The target is a DSBA-like thioredoxin domain-containing protein from Betaproteobacteria.

Target sequence: MLHLLFDPLCGWCYGAAPALAALKAHTNLKWQLHPTGLFSHPQTMNAEMANYFWSNDQRIAQMTGQEFSQAYKNHILADLNTPFDSSASTLAYYLISQAVPEQTIDVLHRVQQLRYAKGTQDTVAFLELATEFGLDAEQFAKDFAAGWPKELHAITQKAQALMQDNGLRGVPTLLLQLPLSPASGENQVHKKQGRFSYGGDQFTVVPSALMYQDPQDLIDFVAKQ

Starting binder sequence: SKKKQELLQQFKNFYKVQRAYIGPFAEEEDDADDDEDGKKLYQQFKSIMAKKYKELIEAIKKL

In silico complex, binder last:
Amino acid sequence: MLHLLFDPLCGWCYGAAPALAALKAHTNLKWQLHPTGLFSHPQTMNAEMANYFWSNDQRIAQMTGQEFSQAYKNHILADLNTPFDSSASTLAYYLISQAVPEQTIDVLHRVQQLRYAKGTQDTVAFLELATEFGLDAEQFAKDFAAGWPKELHAITQKAQALMQDNGLRGVPTLLLQLPLSPASGENQVHKKQGRFSYGGDQFTVVPSALMYQDPQDLIDFVAKQ
Amino acid sequence: SKKKQELLQQFKNFYKVQRAYIGPFAEEEDDADDDEDGKKLYQQFKSIMAKKYKELIEAIKKL
Repeated sequence: MLHLLFDPLCGWCYGAAPALAALKAHTNLKWQLHPTGLFSHPQTMNAEMANYFWSNDQRIAQMTGQEFSQAYKNHILADLNTPFDSSASTLAYYLISQAVPEQTIDVLHRVQQLRYAKGTQDTVAFLELATEFGLDAEQFAKDFAAGWPKELHAITQKAQALMQDNGLRGVPTLLLQLPLSPASGENQVHKKQGRFSYGGDQFTVVPSALMYQDPQDLIDFVAKQ
Repeated sequence: SKKKQELLQQFKNFYKVQRAYIGPFAEEEDDADDDEDGKKLYQQFKSIMAKKYKELIEAIKKL
């Protein structure tokens, strides 16, 4: 099973989309996507931060070919009155993904495209996206206006605890869950090659660089595990 | 100092966002990185954090 730890406002998560799509197409492994809530609190924007984000986004585009549009620059980054906060996009991802659990990678990528390609973070755009996945518009609008349910809070808290307990520092983080874990507490034997044990399961941390180069390198790495 | 703890937590959250945003290729301790784009991004990160730290210290002094 593959696990992706992410935040919808992470440019590197969006940059990883082509490699992750290629991996999905070349493996029968199941996926679980874990919103971390890393950016799900308001941060005041200023011109220096906007320039810093844009410079980083241009590096990601250069490495991956992913689009960071002029609309994104002008309508999202240049809007210094709207806080940097992934709470709304995380909620939209969650609500849509609950209704279509086999399409979570596509849901995430479509949420990311609203920001980076279309240059919008409007509630109307999330509503339209939800209807494209077959959700009822009135029910989605009601659920979205209600804010984060307890279940979403618990999901993000669990993802952050996993990261803290295992020294995982950021997003995206891609983990490969192995079929069997040793029943003994011999964690030092399993630390080779970026492996760790957690909750009776064994995980391999996929090297982050593999998400930003030739996708065949990521596919080959996962196949050899 | 309830207000001071709140300011410190706000600063910690700001750091987490900026640090995570430069991503997996950021130079953390050494500017001798062979990636010039990575060096520039790390210097921008340090500049942003230095300014935010100054703001924190000034806000604490007003308490």

All structures and binding effects described here are computed, not measured.

## Candidate 1: position 48

I to K at position 48: predicted binding deteriorates sharply versus the starting design. In the binder's second helix, I48 rests against target E48 and Y52. With lysine there, the model finds no reliable bound arrangement. Although lysine could pair with the glutamate, the site seems to need nonpolar packing more. The start remains the working design.

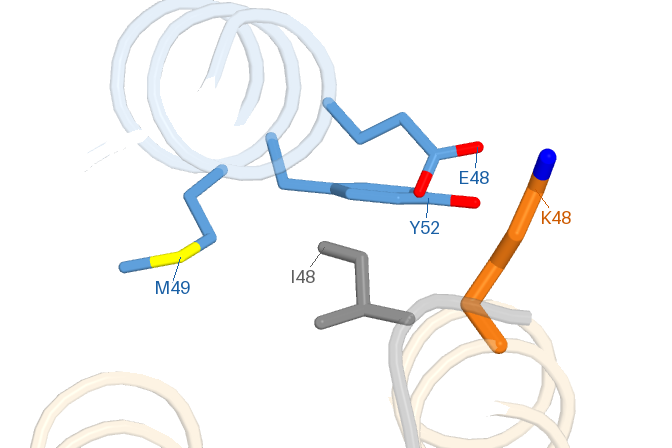
I to K at binder position 48, with the old side chain in gray, the new one in orange and target E48, M49 and Y52 in blue. Here and below, any dashes link polar atoms that lie close in one sampled model; the description keeps to bonds found in a majority of the models.

## Candidate 2: position 21

Given Y to H at position 21, the model expects greatly improved binding. Near the end of the first helix, the tyrosine lies against target F53, N56 and F84, hydrogen-bonds to D57 and makes backbone hydrogen bonds with W12 and N56. Histidine keeps the packing and the W12 bond, gives up the other bonds and adds contact with target Y52.

Elsewhere, binder N13 gains a backbone hydrogen bond with target Q43, while binder D35 loses its salt bridge to target R59. The smaller ring may fit this aromatic pocket more comfortably. H21 is carried forward.

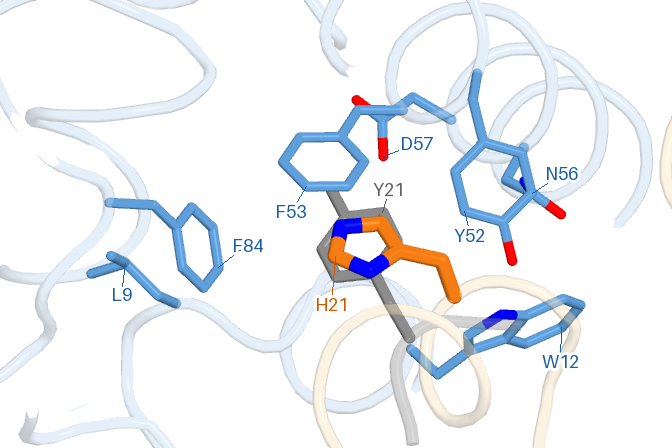
Y to H at binder position 21, among target residues including W12, Y52, F53, N56, D57 and F84.

## Candidate 3: position 25

F to Y at position 25 is flagged for a large predicted loss of affinity. From the binder's loop, F25 touches target W12, M63, A209 and Y212, whereas tyrosine retains only W12. Binder D35 regains its salt bridge, and binder N13 loses its bond to target Q43. The added hydroxyl is probably hard to accommodate in this mostly nonpolar patch. F25 stays.

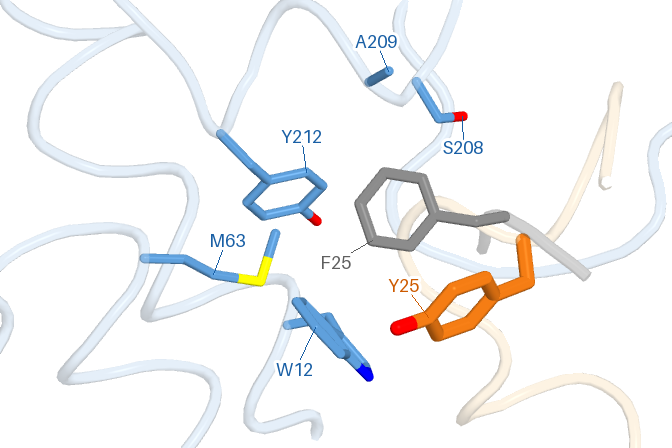
F to Y at binder position 25, with target W12, M63, S208, A209 and Y212.

## Candidate 4: position 42

In this binder, Y to F at position 42 leaves predicted binding about the same. Neither ring makes lasting contact with the target from this second-helix position, which likely explains why the hydroxyl matters little. The working design keeps Y42.

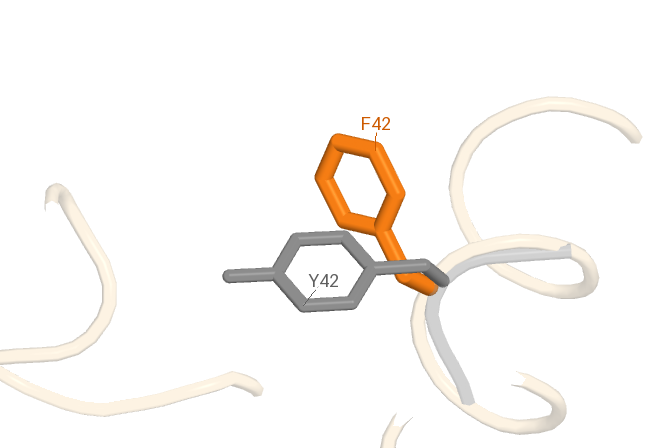
Y to F at binder position 42, with no target residue near enough to draw.

## Candidate 5: position 47

S to R at position 47: predicted binding holds roughly steady versus the working design. On the second helix, serine's hydrogen bond to target E48 becomes a salt bridge, and binder V17 picks up contact with target F53. The charge pair may only just repay the cost of shedding water and ordering a long side chain. S47 stays.

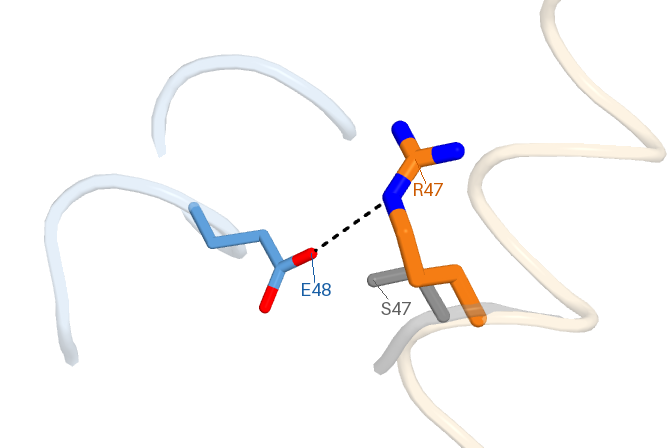
S to R at binder position 47, beside target E48.

## Candidate 6: positions 14, 19 and 24

Given F to Y at position 14, R to F at position 19 and P to Q at position 24, the model expects greatly diminished binding. In the working design's first helix, F14 sits against target Q43 and M49, and R19 only grazes target Y52. The loop's P24 meets target W12, S208 and Y212.

The candidate cannot be placed on the target with confidence. Burying a hydroxyl or losing proline's rigidity could be responsible, but the changes are not separated. None is kept.

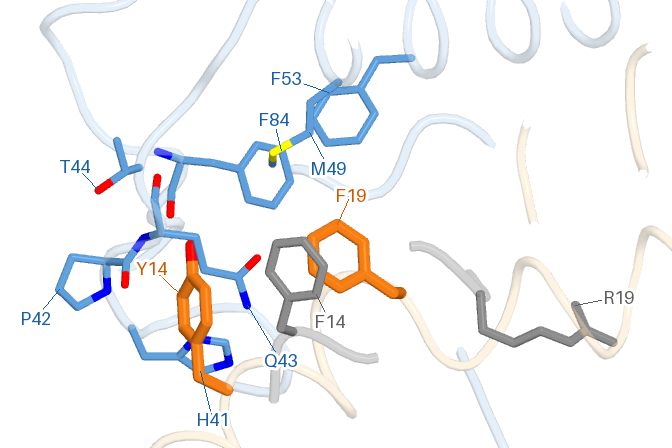
F to Y at binder position 14 and R to F at 19, overlaid on the earlier pose near target residues including Q43, M49, F53 and F84.

## Candidate 7: positions 13, 20 and 21

N to K at position 13, A to W at position 20 and H to F at position 21 are together flagged for a large predicted drop in affinity. All lie in the first helix. Beforehand, binder N13 contacts target H41 and Q43, binder A20 sits against target F39, and binder H21 occupies the aromatic pocket. Afterward, no dependable complex emerges. Crowding by the larger rings is plausible, though no single change can be blamed. The working design stands.

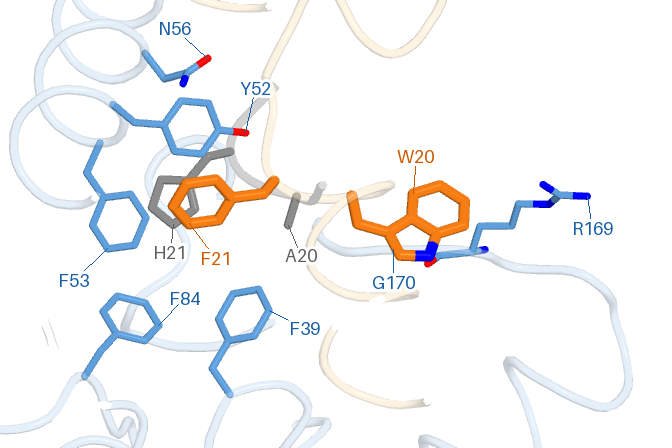
H to F at binder position 21 and A to W at 20, overlaid on the earlier pose near target residues including F39, Y52, F53 and F84.

## Candidate 8: positions 13 and 37

In this binder, N to Y at position 13 with D to E at position 37 strongly reduces predicted binding. Binder N13 touches target H41 and shares a backbone hydrogen bond with Q43, while D37, in the binder's second helix, has no persistent target partner. The candidate's placement is uncertain. Its location makes the bulky tyrosine the likelier cause, but it is not tested alone. Both changes are dropped.

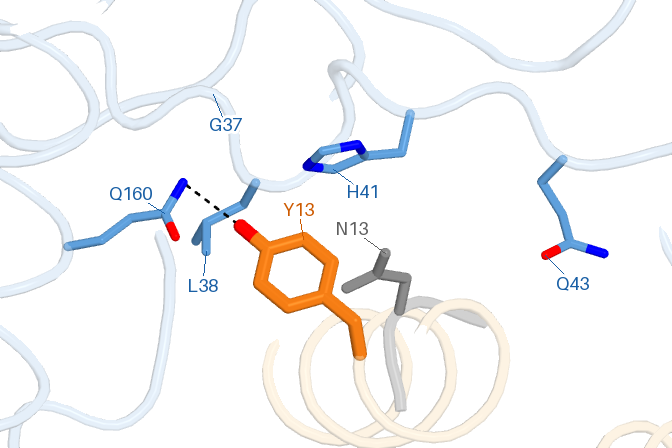
N to Y at binder position 13, with target G37, L38, H41, Q43 and Q160.

## Candidate 9: position 21

H to A at position 21: predicted binding improves over the working design. Alanine no longer reaches target F84 but keeps the backbone bond with W12 and the packing against Y52, F53 and N56. Binder V17 gains contact with target F53, and binder I22 gains a backbone hydrogen bond with target W12. A small, helix-favoring residue may let its neighbors settle closer. A21 is carried forward.

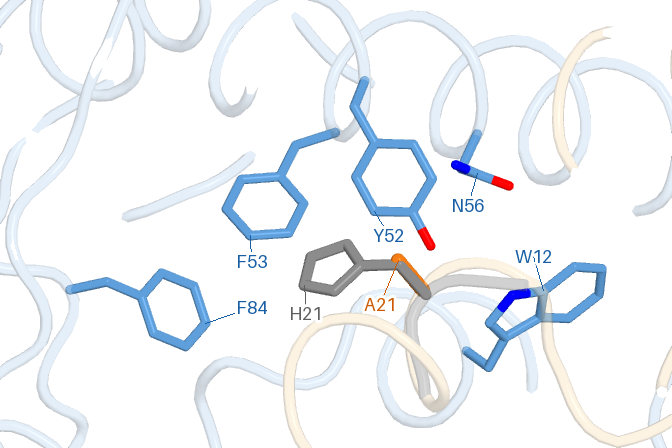
H to A at binder position 21, with target W12, Y52, F53, N56 and F84.

## Candidate 10: position 48

Given I to K at position 48, now alongside A21, the model expects much weaker binding. Isoleucine here nestles against target E48, M49 and Y52, and lysine again leaves no trustworthy bound arrangement. The repeat suggests that a charged, flexible side chain is a poor substitute on this patch. I48 stays.

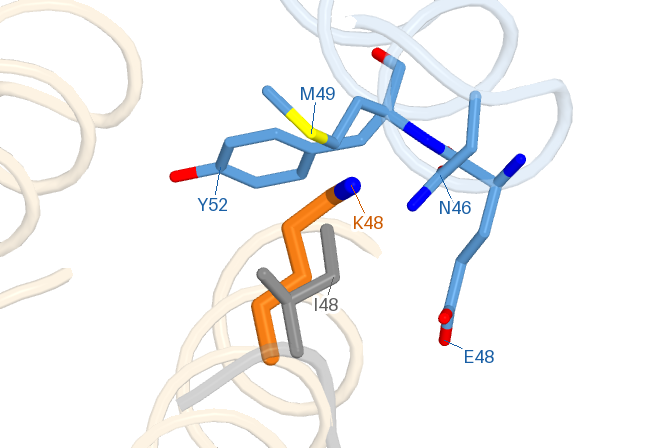
I to K at binder position 48, overlaid on the earlier pose with target N46, E48, M49 and Y52.

## Candidate 11: positions 14 and 23

F to N at position 14 with G to M at position 23 is flagged for a steep predicted loss of affinity. Binder F14 covers target Q43 and M49, while the loop's G23 just brushes target W12. With both replaced, the model cannot settle on a complex. Asparagine removes a broad nonpolar surface, and methionine may restrict a turn that glycine allows, so either could contribute. Neither is kept.

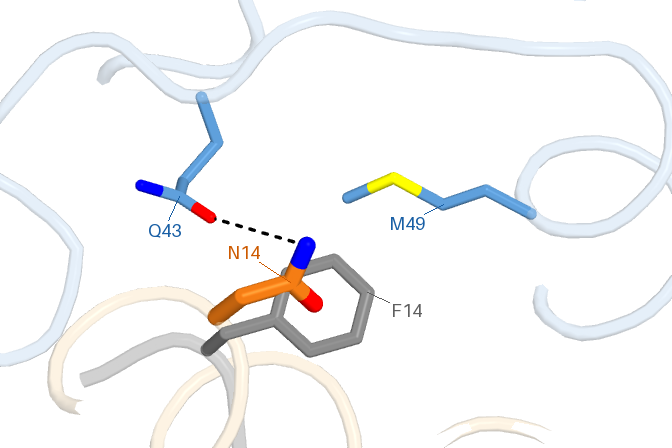
F to N at binder position 14, beside target Q43 and M49.

## Candidate 12: positions 22 and 44

In this binder, I to L at position 22 with Q to M at position 44 boosts predicted binding. At the end of the first helix, position 22 trades a backbone hydrogen bond with target W12 for packing against target Y52. On the second helix, glutamine touches only target Y52, whereas methionine also reaches N51 and S55. Better nonpolar coverage around that tyrosine may explain the gain, which belongs to the pair. Both changes are carried forward.

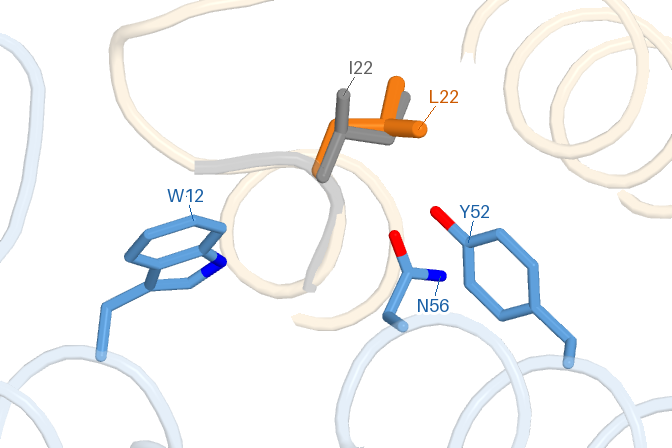
I to L at binder position 22, with target W12, Y52 and N56.

## Candidate 13: positions 16, 21 and 31

K to D at position 16, A to H at position 21 and D to I at position 31: predicted binding improves over the working design. Position 16, in the first helix, only skims target L38 and F39 either way, and loop position 31 has no stable target contact. Histidine restores contact with target F84.

Binder F25 now touches target R59, and binder R19 comes close to the like-charged target R169. Binder N13 and V17 lose their interactions with target Q43, as does binder Q18 with target F53. These contacts do not clearly explain the gain, especially since alanine outperforms histidine as a single change in candidate 9. All three changes are carried forward.

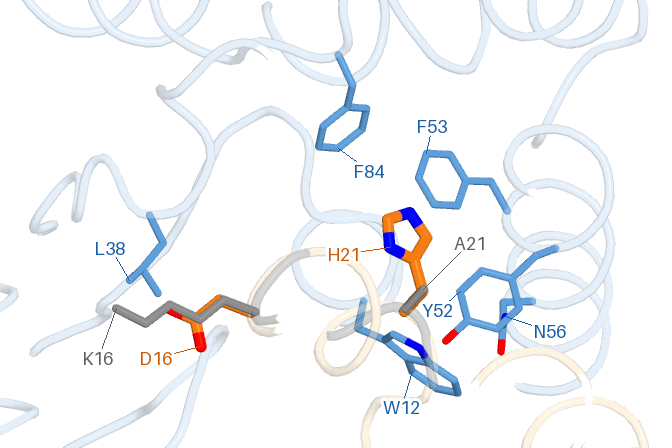
A to H at binder position 21 and K to D at 16, with target W12, L38, Y52, F53, N56 and F84.

## Candidate 14: positions 19 and 48

Given R to E at position 19 and I to Y at position 48, the model expects severely diminished binding. Glutamate removes the like-charge approach to target R169 but forms no salt bridge, and only grazes target Y52. Tyrosine retains contact with target E48 and M49 but loses Y52.

Binder L22, M44 and S47 also lose their interactions with target Y52, N51 and E48, respectively, although binder N13 and V17 recover target Q43. The larger ring may unseat the packing around target Y52, but its effect is not isolated. Both changes are dropped.

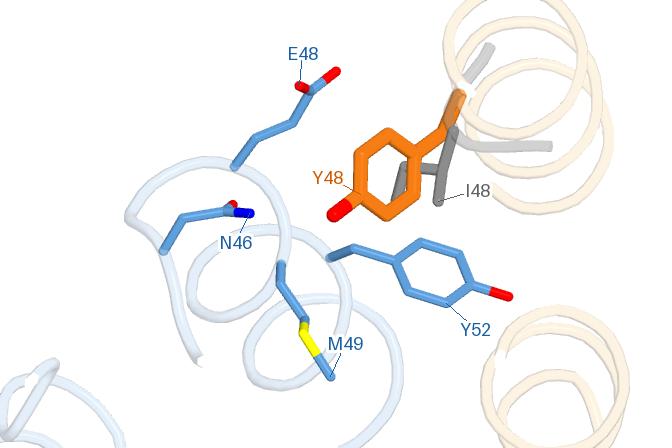
I to Y at binder position 48, with target N46, E48, M49 and Y52.

## Candidate 15: position 45

F to M at position 45 is flagged as making little difference to predicted affinity. Both side chains lean on target Y52 from the second helix, suggesting that nonpolar bulk is enough here without a ring. F45 stays.

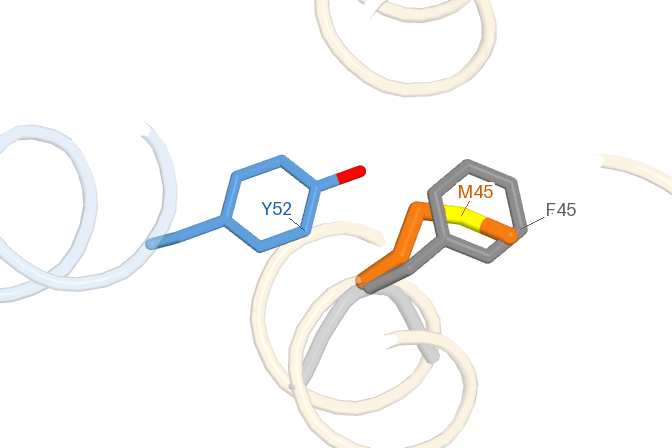
F to M at binder position 45, beside target Y52.

## The resulting design

Candidate 13 is the best overall, with a confidently modelled interface and far better predicted binding than the start. It differs from the start in carrying D16, H21, L22, I31 and M44.

Final binder sequence: SKKKQELLQQFKNFYDVQRAHLGPFAEEEDIADDDEDGKKLYQMFKSIMAKKYKELIEAIKKL

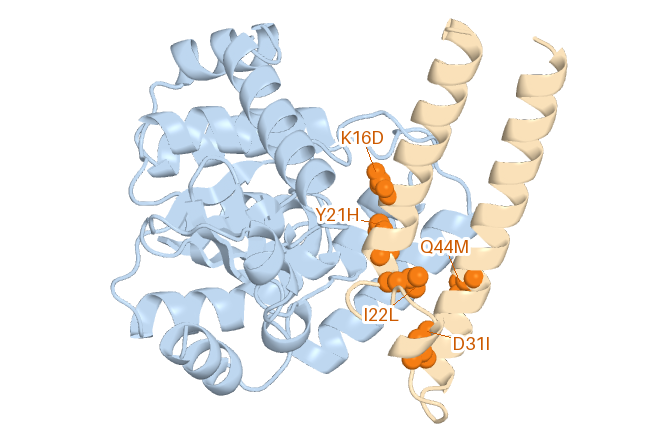
The final complex, with the target in pale blue, the binder in pale orange and side chains that differ from the start as orange spheres.

## What the target wants

The predictions favor nonpolar side chains around target Y52, supplied by binder L22, M44, I48 and either F or M at position 45. On the first helix, F14, V17 and A20 cover the target patch formed by F39, Q43, M49, F53 and F84. Binder position 21 does better with histidine or alanine than with tyrosine, and all three keep its backbone bond with target W12.

In the loop, binder P24 and F25 rest against target W12. Binder S47 and K51 provide polar partners for target E48, and binder D35 and L41 meet target R59. Swapping the serine's hydrogen bond for a salt bridge brings no predicted benefit.

The clearest things to avoid in the binder are lysine at 48 and tyrosine at 25. Bulky rings at 13, 20 or 48, more polar replacements for F14, and loss of G23 or P24 also warrant caution, though the predictions disfavor these only in combination with other changes.